Edits to a helical minibinder against a Rhodovibrionaceae antitoxin

Target, a TIGR02293-family antitoxin component: MALVLKADEYLAAQKAAEPSEHLPVVDLVRNGLPVSLVEEAAGRLGVSLQDLTSLGILAARTVAHSRKQGRFSPQQSDRVSRFFRVFQHGVDTFGSSDRARRWFERPTRALGGSRPVDLLDTDEGAGLVDDLLTRIDHGLAA

Starting binder, 74 residues: SLGERVIAALRRRFSGLTPRQERIFERNAPAIRETYDIVGEIIEDGILTEREYFRLNRRRLRRNLEELRALLRA

Here is the predicted structure of the unmutated complex.
Amino acid sequence: MALVLKADEYLAAQKAAEPSEHLPVVDLVRNGLPVSLVEEAAGRLGVSLQDLTSLGILAARTVAHSRKQGRFSPQQSDRVSRFFRVFQHGVDTFGSSDRARRWFERPTRALGGSRPVDLLDTDEGAGLVDDLLTRIDHGLAA
Amino acid sequence: SLGERVIAALRRRFSGLTPRQERIFERNAPAIRETYDIVGEIIEDGILTEREYFRLNRRRLRRNLEELRALLRA
């Protein structure tokens, strides 16, 4: 079942400590995430495909096109996968998706006035957001 | 600020520090203060209450407090 994961398995693989457990995620992103998988995984995180457009992760036109194709492109899948990884950390940090979403949409001084969601367009930016969430989690030391 | 309040609370908890321990505390305090100033902004924006933040993070905070105590003894 190398190219098929349920939403729970996908999200769990993104959090796995062992690098090899991430390989199914890599394979799925390379092949394009099924729209149904993205919708179900987003739902597990308390957001919809429509919320992903509101957050700027996907364009509404991209969602409509990808529904017809059944899959997102590899490029769009990479954007979604990055968002899921960091957003599920935010949900853990703040205790709910609504709180995480408000934090991701709000400019913060710690990120030079950027909104966390706007930094998810690169791996470097996603790393900065993830590190900031870890700092908030620990409180005393990173 | 929340950062200043947390530093004050930590100083009360770790009273009676030797000069060496005080230097270690002072070296670490700016990062701690800044972290809680970040948390303070989150609270001020209404994303979490202060009580909710400390409840959600109780286990990590206890562990981190023990690590600070160990660092001061080293």

The site comprised the target's D92 to A110 stretch and its C-terminal end. It offered hydrophobic side chains (F94, W103, L132, I136, L140), several arginines and the acidic D137. The binder approached with its second and third helices and their connecting loop. The structures and binding effects described here were all computed, not measured in a laboratory.

One would expect the I32V/L48A variant to bind far more weakly than the starting parent. Binder I32 had touched target L140, and loop residue L48 had met F94 and R99. Both edits shortened hydrophobic side chains, plausibly loosening the two ends of the interface, and no reliable pose emerged.

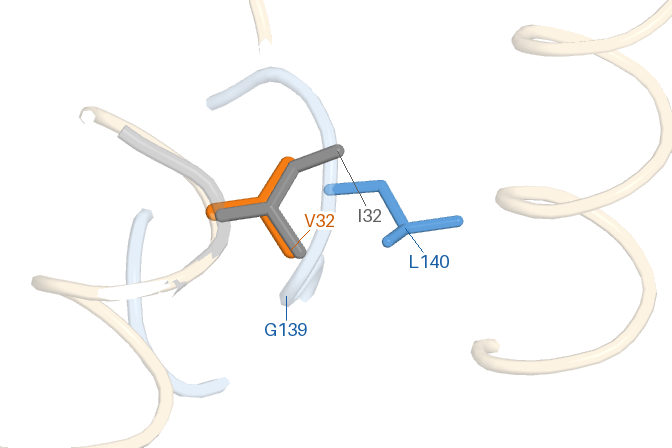
I32V near target G139 and L140, with the old side chain gray, the new one orange and target residues blue. Only one of the repeated predictions is pictured each time, with dashes for its possible hydrogen bonds; the text goes by what most predictions agree on, which may be fewer bonds.

When Y36F/N64D was introduced, the predicted complex was much tighter, and this design became the parent. On helix 2, F36 kept the tyrosine's contact with target G139 and added L140. On helix 3, D64 hydrogen-bonded to the H138 side chain instead of its backbone and reached A141. Binder L10 and L61 also closed on L140, and N28 on A142. Together the edits seemed to enclose the target's tail better.

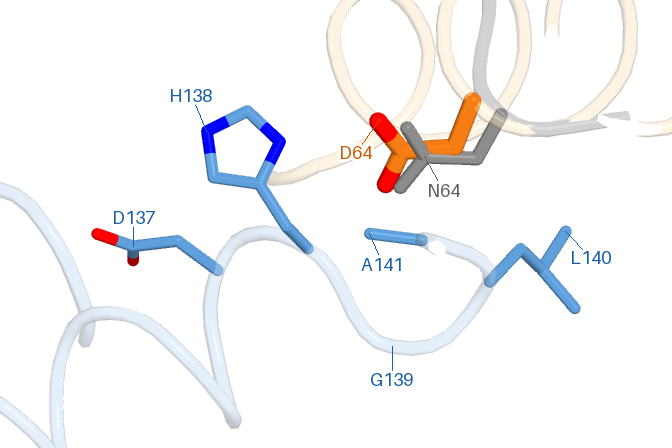
N64D beside target D137 to A141.

Introduced into the parent, D45Q/R60P produced a predicted loss in binding. Q45 still lay against target R106, but P60 gave up the arginine's salt bridge to D137. That loss, with proline's tendency to disrupt helices, was the likelier cause.

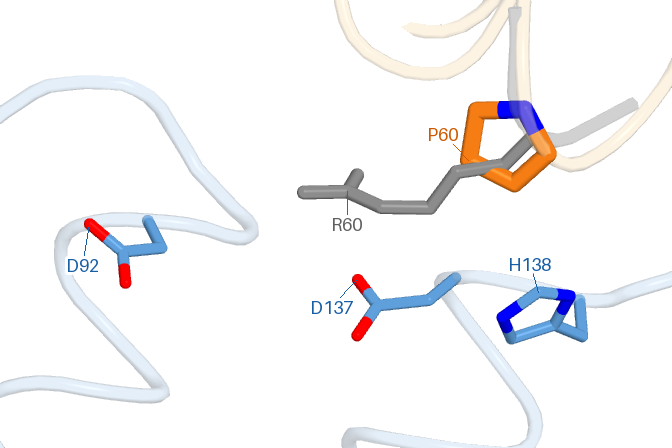
R60P with target D92, D137 and H138.

For G46I/D64L, the computation gave far weaker binding. No credible pose was found. Binder G46 had bonded through its backbone to target R102, and a branched residue may have strained that loop. Leucine could not reproduce D64's hydrogen bond to H138.

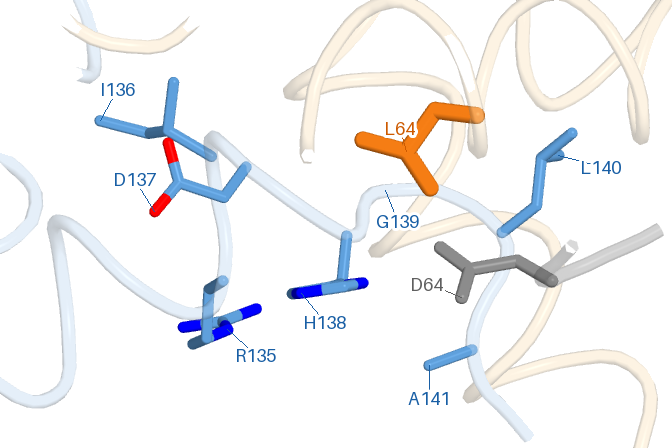
D64L, laid onto the parent's pose, beside target R135 to A141.

With I38V/L56V, the modelled complex was about as stable as before, and the parent stayed. V38 held target A110 and I136 but lost L132, while V56 still met F94 and G95. Binder N57 and R60 gained hydrogen bonds to the T93 and D92 backbone, perhaps offsetting the loss of E34's salt bridge to R135.

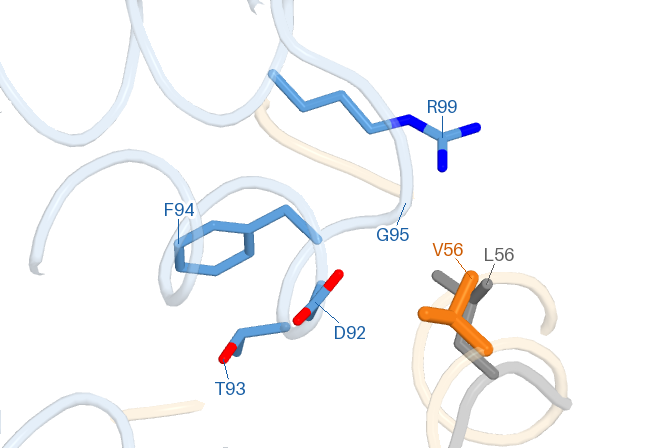
L56V near target D92 to G95 and R99.

Per the model, N28L/D64F probably impaired recognition severely. L28 let go of target A142, and F64 lay against G139 and L140 without bonding to H138. Binder L10 and F36 both lost L140, suggesting a disturbed grip on the tail.

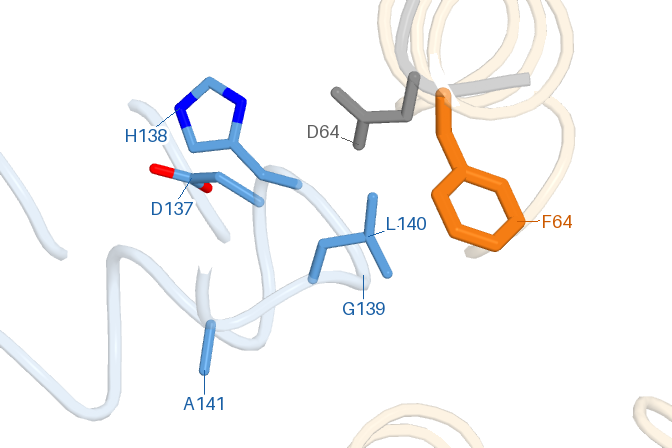
D64F alongside target D137 to A141.

The L10V/D64E variant would be expected to bind more weakly than the parent. E64 kept the H138 hydrogen bond and added others to the target's L140 and A141 backbone, so its contacts did not explain the decline. The shorter V10, on helix 1, only grazed L140 and may have been responsible.

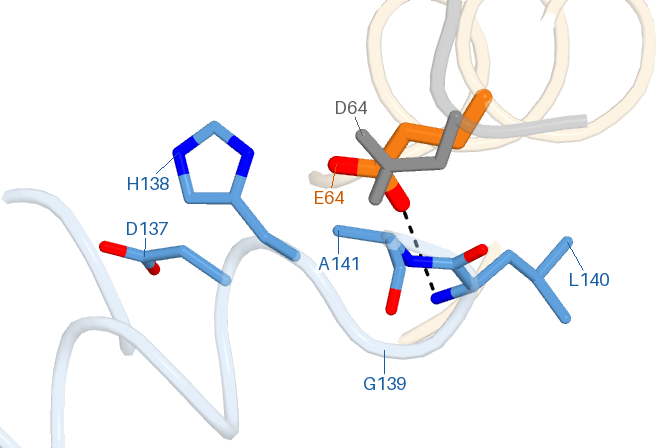
D64E and target residues D137 to A141.

When E41F/E52L was introduced, the predicted complex was far weaker, with no dependable pose. Binder E41 and E52 had formed salt bridges with target R109 and R99, respectively. Hydrophobic replacements could pair with neither charge.

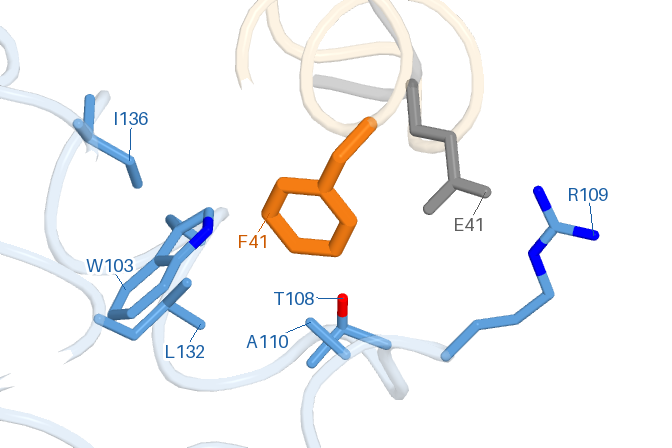
E41F with target W103, T108, R109, A110, L132 and I136.

In the parent, N28H/I32L/N57S/L71V produced a large loss in computed binding. H28 and V71 had no stable target contact, L32 left target L140, and S57 merely brushed D137. Binder D64 also lost its H138 hydrogen bond, again suggesting a loosened tail.

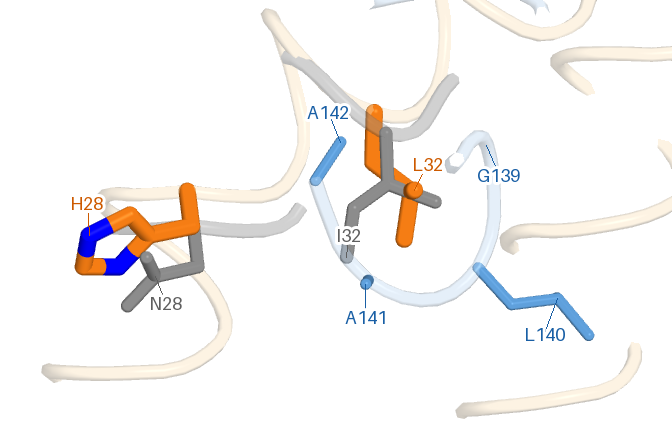
I32L and N28H near target G139 to A142.

The calculation for D37E/E41Q/D45Q/R63E gave tighter binding, making this design the parent. E37 remained clear of the target, and E63 only skimmed H138. Q41 surrendered the R109 salt bridge, Q45 stayed against R106, and binder D64 gained a hydrogen bond to the L140 backbone. These contacts left the gain largely unexplained, but showed that the R109 bridge was dispensable in this setting.

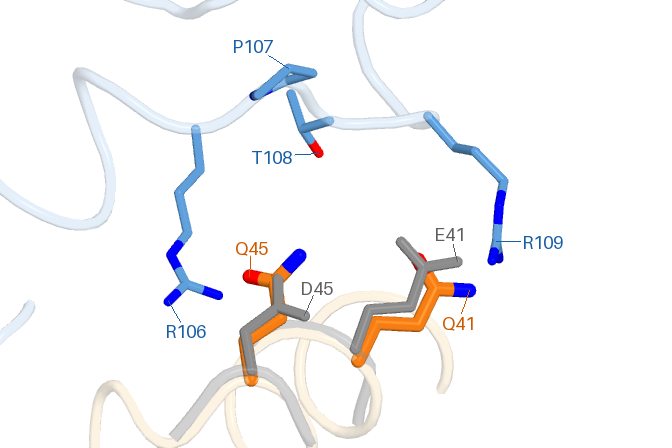
D45Q and E41Q beside target R106 to R109.

Once the binder acquired Q41E/D64H, the modelled complex was much less stable. E41 restored the salt bridge to target R109. H64 remained against the tail but lost the hydrogen bonds to H138 and the L140 backbone. Since an earlier parent had carried E41, histidine was the stronger suspect.

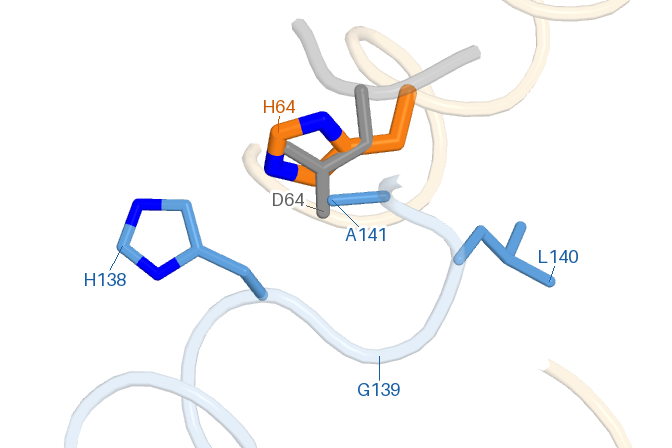
D64H next to target H138 to A141.

According to the model, F36Y/G46E/I47W/D64M probably harmed recognition greatly. No convincing pose remained. The edits restored the hydroxyl near target L140, replaced the loop glycine, enlarged I47 beside R99 and W103, and removed D64's carboxylate. Any of these could have contributed.

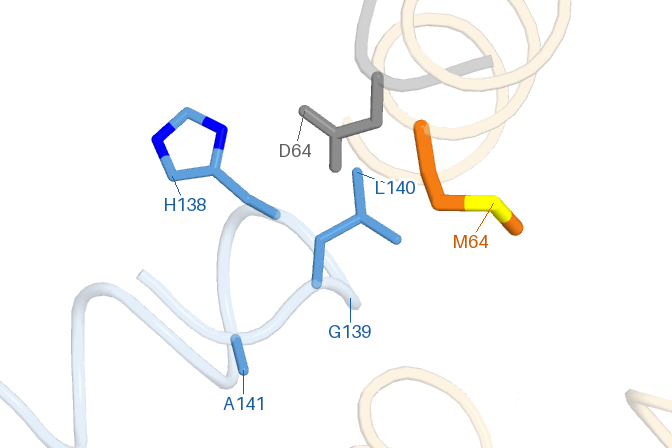
D64M with target H138 to A141.

One would expect V39M/I47L/L48F/L56W to bind far more weakly than the parent. Binder V39 had sat near target I136, I47 against R99 and W103, and L48 and L56 against F94. The replacements were hydrophobic but bulkier or differently branched, and the lack of a trustworthy pose suggested that shape mattered here.

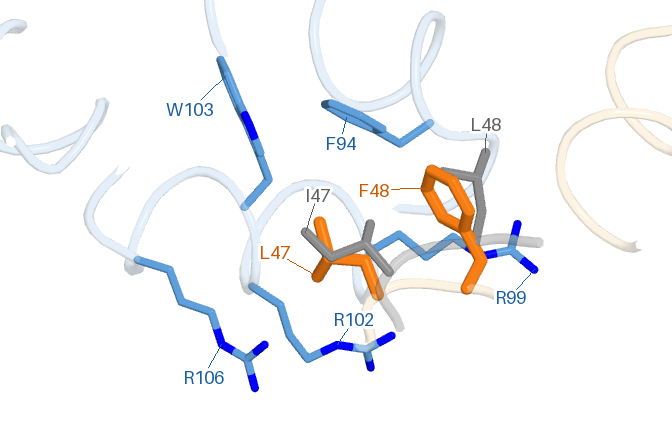
I47L and L48F near target F94, R99, R102, W103 and R106.

When N57H/R60K was introduced, the predicted complex was tighter, and this design became the parent. N57 had made only glancing contacts, whereas H57 rested against target T93 and D137 and hydrogen-bonded to the T93 backbone. K60 preserved the D137 salt bridge. Binder I47 gained F94 and moved its backbone bond from R102 to R99. The histidine's firmer seat plausibly helped, though it was not tested alone.

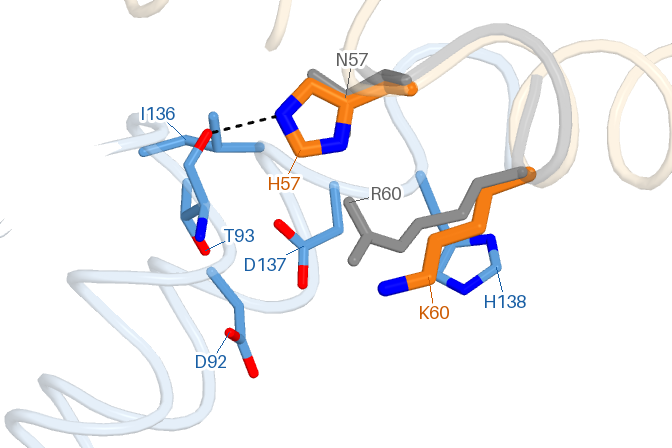
R60K and N57H with target D92, T93 and I136 to H138.

Placed in the parent, T35F/H57N produced a large predicted loss in binding. Binder T35, on helix 2, had hydrogen-bonded to target R135, but F35 lay against I136, G139 and L140 instead. N57 lost hold of T93 and D137. Binder L10 and N28 also left the tail, suggesting that the ring had disrupted the fit there.

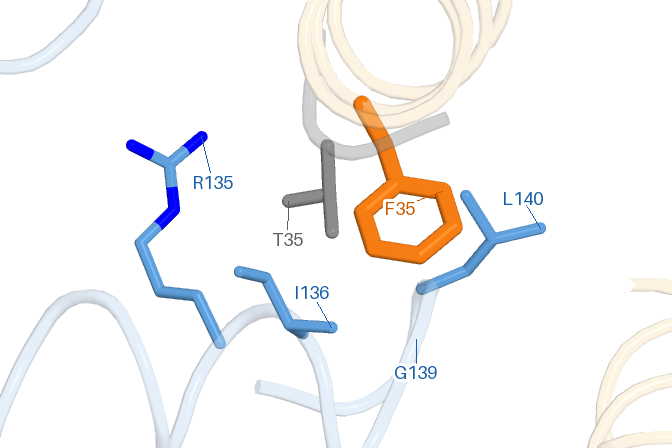
T35F beside target R135, I136, G139 and L140.

For T35F/Q45E/I47S/D64Y, the computed result was far weaker binding, and the pose was unresolved. The edits removed the side chains that bonded to target R135 and H138, added charge beside R106, and left a small serine where I47 had covered F94 and W103. Their effects could not be separated.

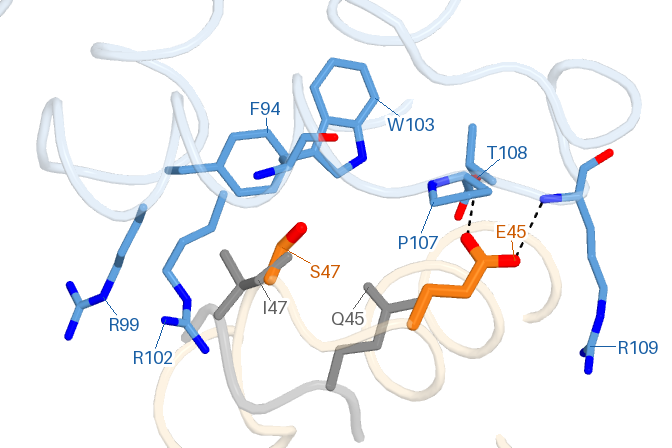
I47S and Q45E near target F94, R99, R102, W103 and P107 to R109.

The best design carried Y36F/D37E/E41Q/D45Q/N57H/R60K/R63E/N64D. It was predicted to bind far better than the start, with a confidently modelled interface.

Final binder: SLGERVIAALRRRFSGLTPRQERIFERNAPAIRETFEIVGQIIEQGILTEREYFRLHRRKLREDLEELRALLRA

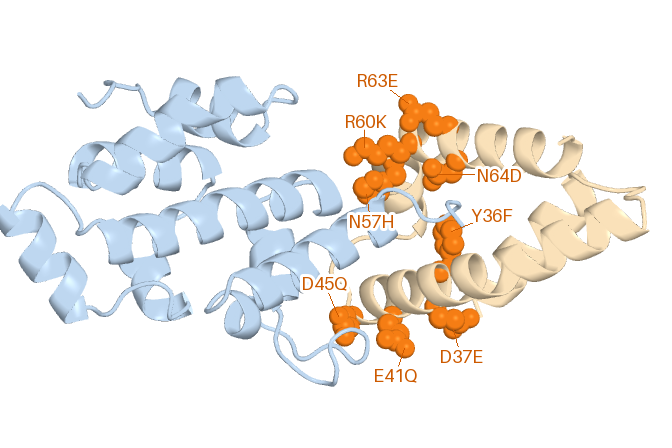
The final complex, target pale blue and binder pale orange, with side chains changed from the start as orange spheres.

The predictions favored two hydrophobic anchors. Binder L10, I32, F36 and L61 surrounded target L140, while I38, I42, I47, Y53 and L56 covered the surface formed by F94, W103, L132 and I136. Positions 38 and 56 tolerated valine together. Around these anchors, the favored polar residues were aspartate at 64 for H138 and the tail backbone, threonine at 35 for R135, histidine at 57 for T93, a positive charge at 60 for D137, and glutamate at 52 for R99. Glutamine served at 41 and 45, so not every target arginine needed an acidic partner.

Although edits always came in groups, the predictions argued against replacing D64, putting an aromatic ring at 35 or proline at 60, shortening the side chains around L140, and reshaping the G46, I47 and L48 loop.